An isoleucine on a strand edge of the target, bacterial deoxyuridine 5'-triphosphate nucleotidohydrolase, offered its backbone for pairing with an 88-residue minibinder. Every structure and binding outcome below came from computation, with no measurement behind it.

Target sequence: MNIPITGDERNITYAHEGDAGADLRSVEDTIITPNSRILVHTGLHMAIPSGYVGMVCPRSGFALKQGVTVLNAPGIVDSGYRGEVGVILLNTSEQTVTVHKGDRIAQMVFVPYVHMAFEHVESLPETDRGEGGFGSTGKE

Starting binder: GVEALAERLIERINAKDVTEDDLDALADAETDDLLEVLRRVADAFAGANTYILGSISRDGEIKFRIHENANDPYGRPAYSFRARRRRQ

That isoleucine was I31. The binder's first strand ran along target D29, T30 and I31, pairing through the backbones of G54 and I56, while binder Y51 reached target R37. The binder's third helix set L35, R39 and D43 against the target stretch from T96 to H100. Each step was compared with the parent sequence, the best design up to then.

Step 1, the A42→L/A70→W variant, was predicted to bind far less tightly than the parent sequence. Helix residue A42 had grazed target I31 and T33, and loop residue A70 had grazed target R37. With both enlarged, no reliable pose emerged, suggesting that at least one lacked room.

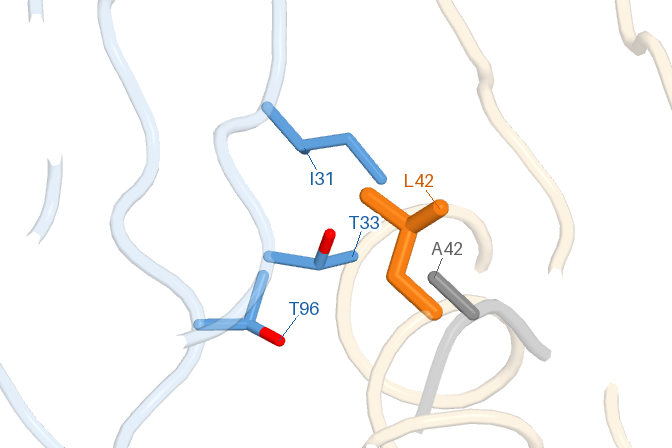
A42→L laid onto the parent's pose by target I31, T33 and T96, with the old side chain gray, the new one orange and target residues blue. Dashes in these pictures mark polar contacts in a single prediction; only those that persist from model to model count as bonds in the text.

Under R39→L/I56→V in step 2, the modelled interaction was strongly disfavoured. Binder R39 had rested on target T96, and I56 had both paired with and packed against target D29. The shorter side chains may have withdrawn support, but without a dependable pose neither could be singled out.

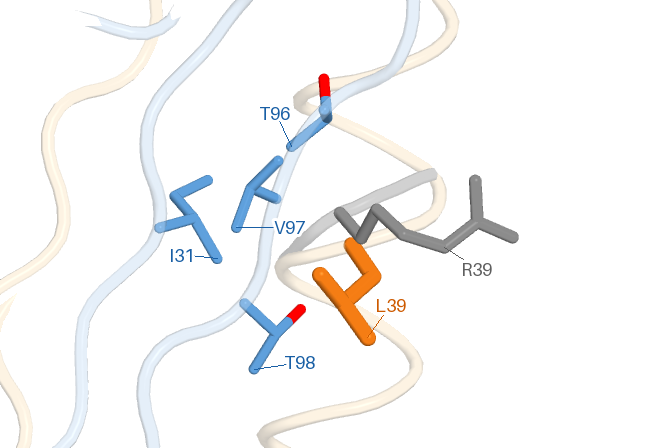
R39→L overlaid on the parent's pose near target I31, T96, V97 and T98.

When Y51→Q was introduced in step 3, predicted binding held steady. Glutamine kept this strand position's hydrogen bond to the target R37 backbone and packed on S36 instead of R37, while binder L35 lost touch with target H100. The ring appeared dispensable if a polar group remained. The parent sequence stayed.

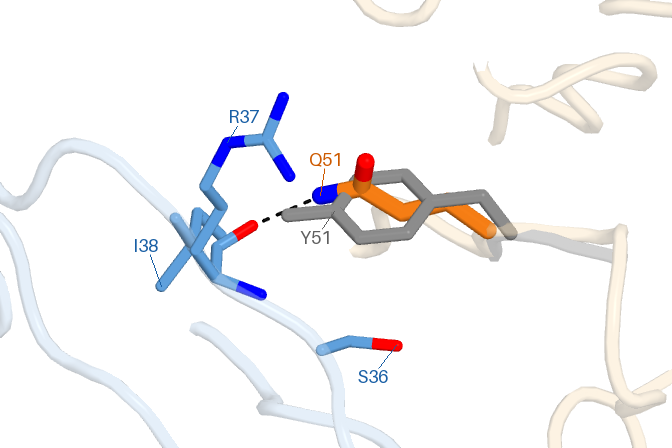
Y51→Q beside target S36, R37 and I38.

The step 4 binder, with D43→V, was expected to bind much less avidly. The helix aspartate had hydrogen-bonded to target T96, which a valine side chain cannot do, and the complex could no longer be placed with confidence. Losing that bond was a plausible cause, as was putting a branched residue in a helix.

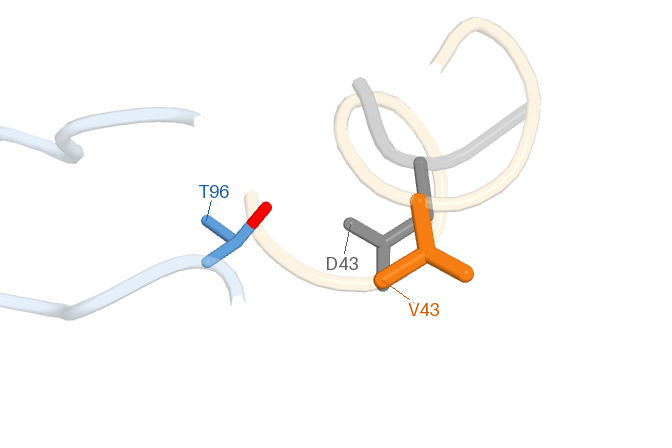
D43→V superimposed on the parent's pose at target T96.

The G54→V variant of step 5 was computed to bind far less tightly and had no trustworthy pose. The glycine's backbone had hydrogen-bonded to target T30 and paired with I31. At such close range, a branched side chain probably forced the strands apart.

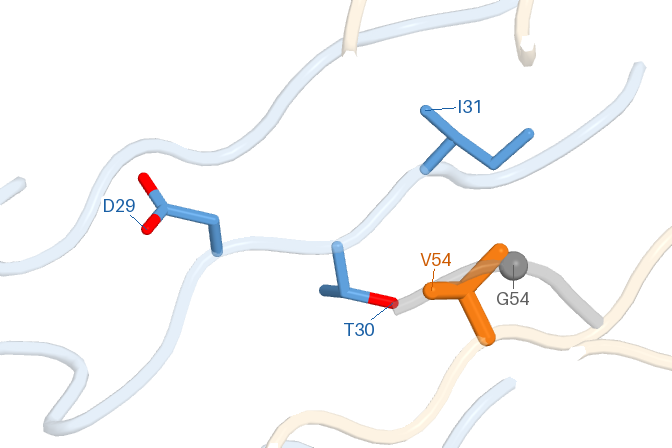
G54→V laid onto the parent's pose against target D29, T30 and I31.

Under G54→S/Y74→M in step 6, the predicted interaction was heavily disfavoured, again without a settled pose. Serine brought a hydroxyl to the strand pairing near hydrophobic target I31, which may have been costly to bury. However, loop residue Y74 had brushed target L39, and its replacement could also have contributed.

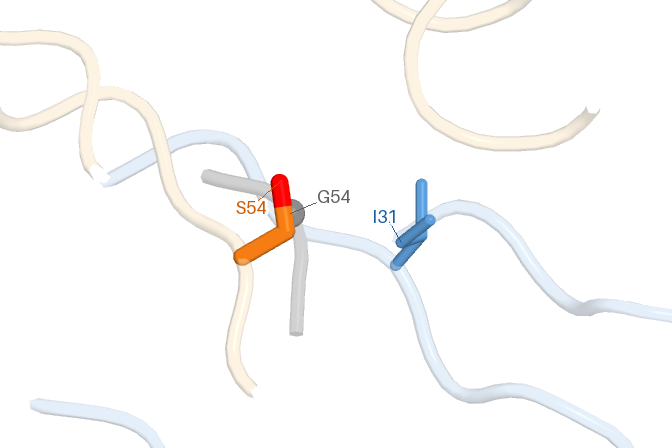
G54→S next to target I31.

When R58→E was introduced in step 7, predicted binding improved. This loop position packed on target V27 before and after, and binder L35 lost its contact with target H100, so the contacts did not explain the gain. The charge reversal may have suited the wider surroundings. This variant became the parent sequence.

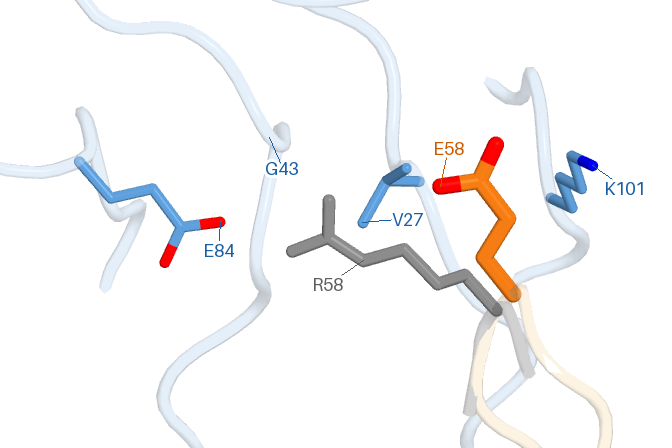
R58→E among target V27, G43, E84 and K101.

With D32→R, the step 8 binder was expected to bind far less avidly. Helix residue D32 had only skimmed target H100, yet arginine left no credible pose. A long, positive side chain perhaps fitted poorly beside the histidine.

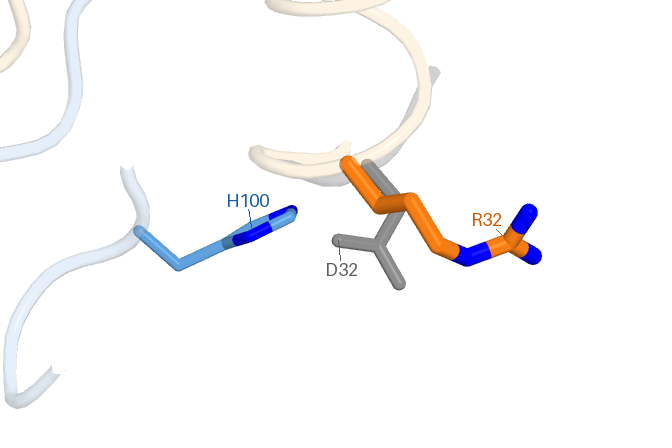
D32→R overlaid on the parent's pose near target H100.

The D32→E variant of step 9 was predicted to bind about as tightly as the parent sequence and was not kept. Glutamate preserved the negative charge and reached far enough to hydrogen-bond with target H100. The bond brought no evident gain, possibly because it competed with water.

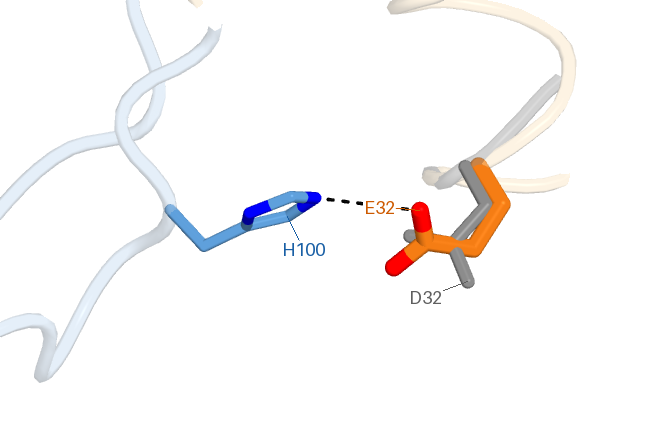
D32→E beside target H100.

Under D43→S/Y51→Q in step 10, the modelled interaction was disfavoured. Serine scarcely reached target T96, losing the aspartate's hydrogen bond. Glutamine kept the bond to the target R37 backbone but not the tyrosine's packing on S36 and R37, and binder Y74 gained a bond to the target L39 backbone. Since Y51→Q alone had been neutral in the earlier parent, D43→S was the likelier cause.

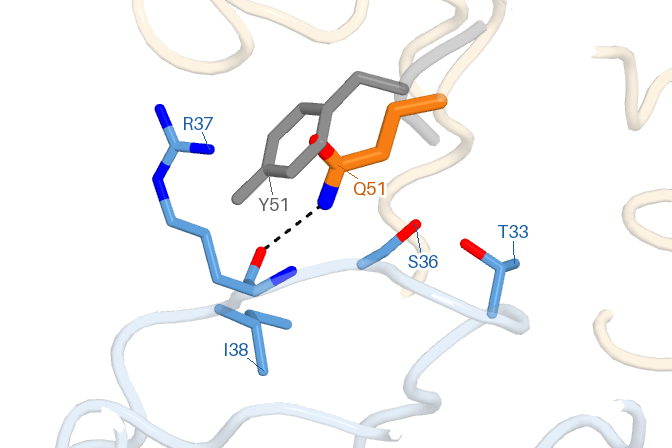
Y51→Q with target T33, S36, R37 and I38.

When A42→E/S55→T was introduced in step 11, predicted binding declined sharply and the pose became uncertain. Glutamate put bulk and charge where alanine had grazed target I31 and T33, while threonine added a branch where the strand's serine had packed on target T30. Crowding at position 42 would also fit step 1, though neither step isolated it.

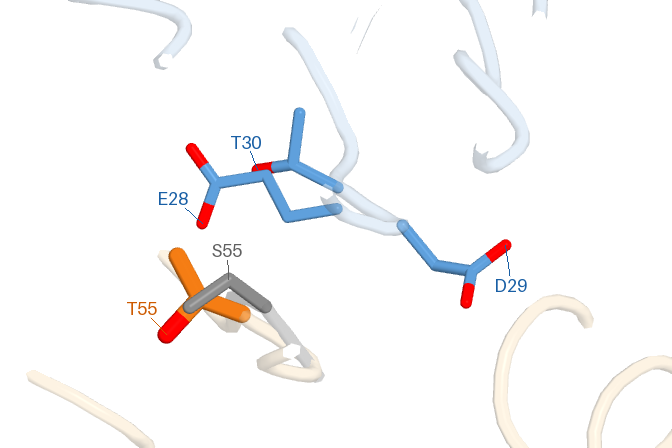
S55→T laid onto the parent's pose along target E28, D29 and T30.

The step 12 binder, with I56→V/A70→L, was expected to bind much less avidly. Valine preserved the backbone pairing with target D29 but lost the packing against it, while L70 gained a backbone hydrogen bond to target R37. The lost packing may have mattered, although both positions had changed only alongside other mutations.

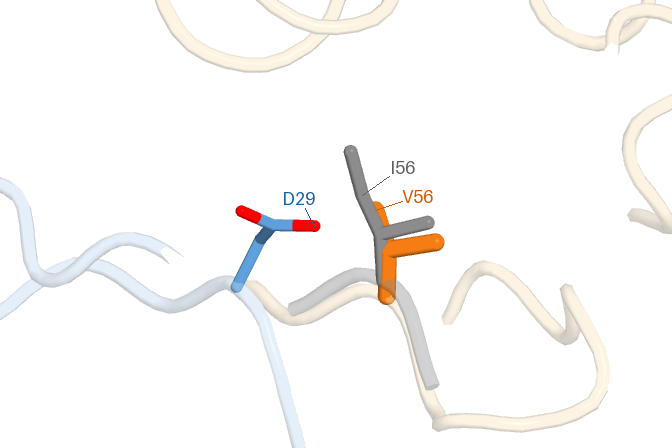
I56→V at target D29.

The L23→F/Y51→F variant of step 13 was computed to bind less tightly. Position 23, in the second helix, had no lasting target contact either way. F51 still packed on target S36 but lost both the packing on R37 and the bond to its backbone. Set against the tolerated glutamine, this suggested that the polar tip mattered, though an effect of F23 on the fold remained possible.

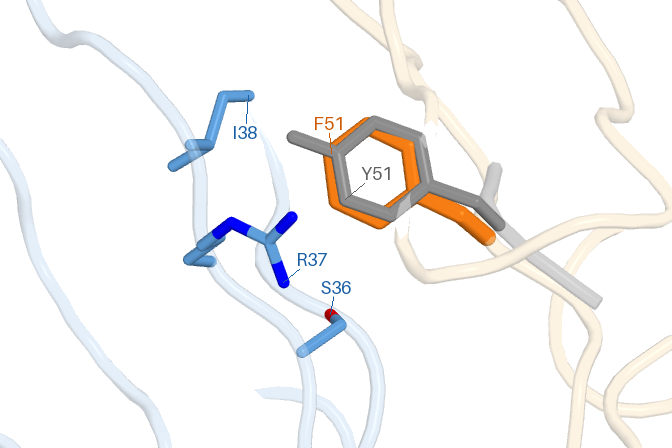
Y51→F beside target S36, R37 and I38.

Under R39→Y/I56→L in step 14, the predicted interaction was strongly disfavoured, with no reliable pose. A rigid ring replaced the flexible arginine on target T96, and leucine shifted the branch point of the side chain on target D29. Either change of shape could have upset the fit.

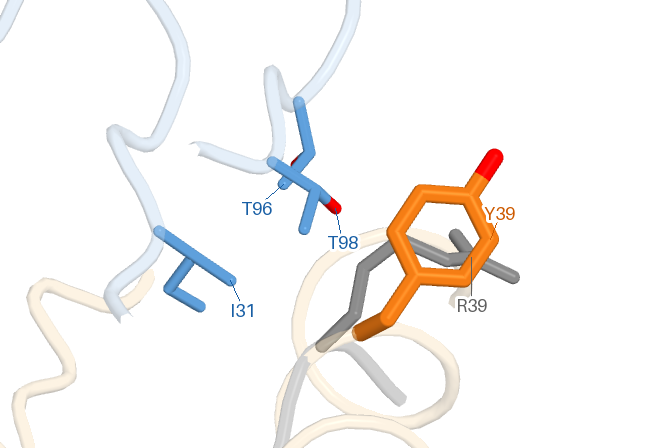
R39→Y near target I31, T96 and T98.

When A48→P/S55→N was introduced in step 15, predicted binding improved. Asparagine kept the serine's packing on target T30 and added a hydrogen bond to target E28, an acid well suited to an amide donor. Position 48 made no persistent target contact, but proline may have stiffened its loop, so the credit could not be divided. Both mutations entered the parent sequence.

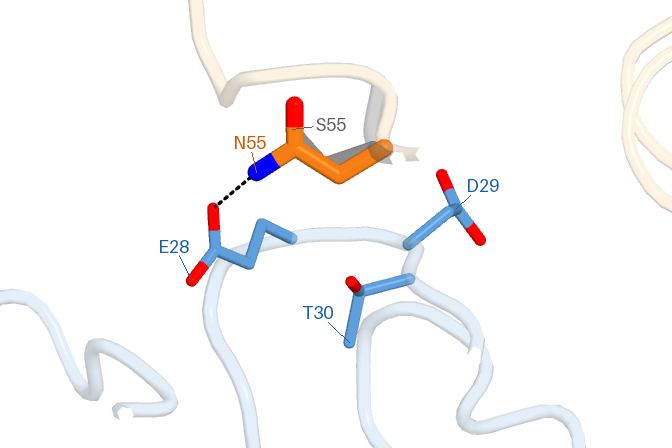
S55→N along target E28, D29 and T30.

With R39→K/I56→F, the step 16 binder was expected to bind far less avidly and gave no dependable pose. Lysine kept the positive charge where arginine had met target T96, but that was not enough alongside a bulky ring at the pairing with target D29. The two effects could not be separated.

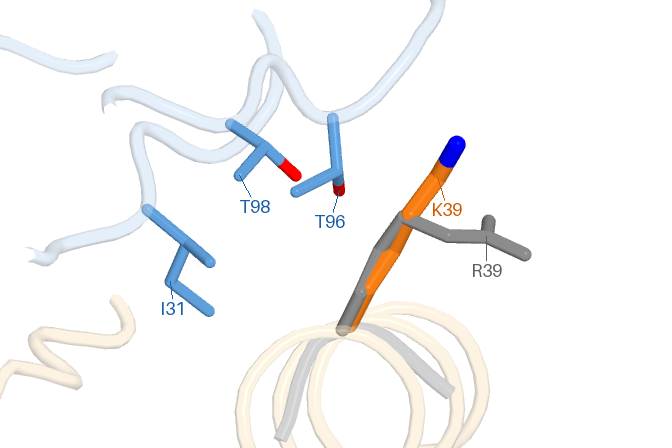
R39→K near target I31, T96 and T98.

The L35→V/G54→A variant of step 17 was predicted to bind more tightly and became the parent sequence. A54 kept the backbone bonds to target T30 and I31 and added packing on I31. V35 held target D29 but gave up the leucine's contacts with T98 and H100. Binder R39 moved from target T96 to I31, A42 also packed on I31, and D43 gained packing on T96. A methyl group apparently fitted where valine, and perhaps serine, had not, and the smaller V35 may have let the helix settle. Neither mutation was tested alone.

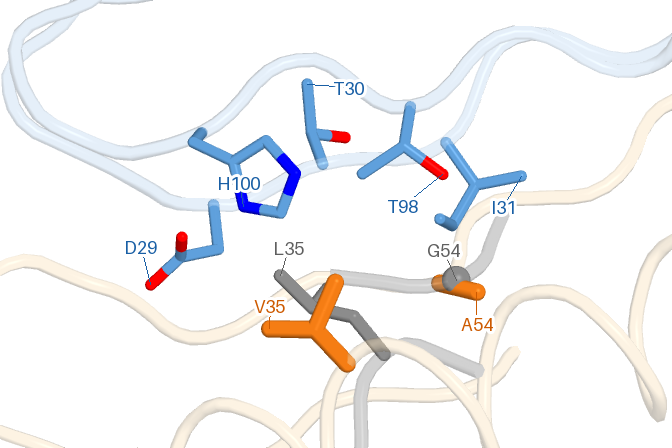
L35→V/G54→A with target D29, T30, I31, T98 and H100.

The best design overall carried L35→V/A48→P/G54→A/S55→N/R58→E. It had a confidently modelled interface and was predicted to bind far better than the starting binder.

Final binder: GVEALAERLIERINAKDVTEDDLDALADAETDDLVEVLRRVADAFAGPNTYILANISEDGEIKFRIHENANDPYGRPAYSFRARRRRQ

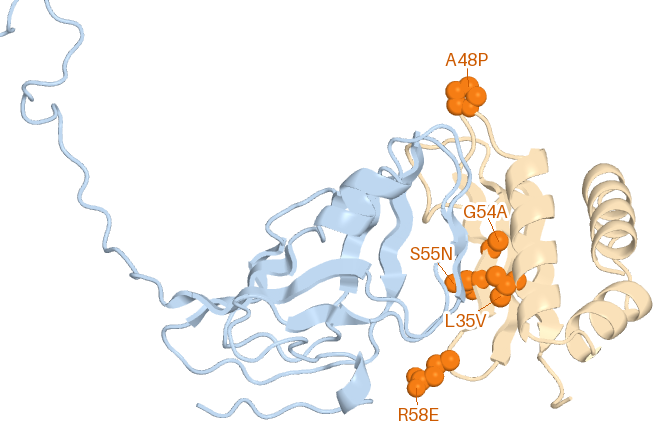
The final complex, with the target pale blue, the binder pale orange and side chains differing from the start as orange spheres.

The predictions favoured a binder strand paired with target D29 to I31 through positions 54 and 56, with a very small nonpolar side chain at 54 and isoleucine retained at 56. Target I31 was best surrounded by binder A54, A42 and R39, with V35 on target D29. Binder A46 and I52 covered target T33, and L53 covered I38. The favoured polar partners were aspartate at 43 for target T96, tyrosine or glutamine at 51 for the target R37 backbone, and asparagine at 55 for target E28. Glutamate was preferred to arginine at 58, and either acid served at 32.

The clearest things to avoid were valine at 43 or 54 and arginine at 32. Enlarging 42 or 70, replacing 39 or 56, placing serine at 43 or 54, and removing the polar tip at 51 also accompanied weaker predicted binding, but only in paired mutations, so those cautions were less certain.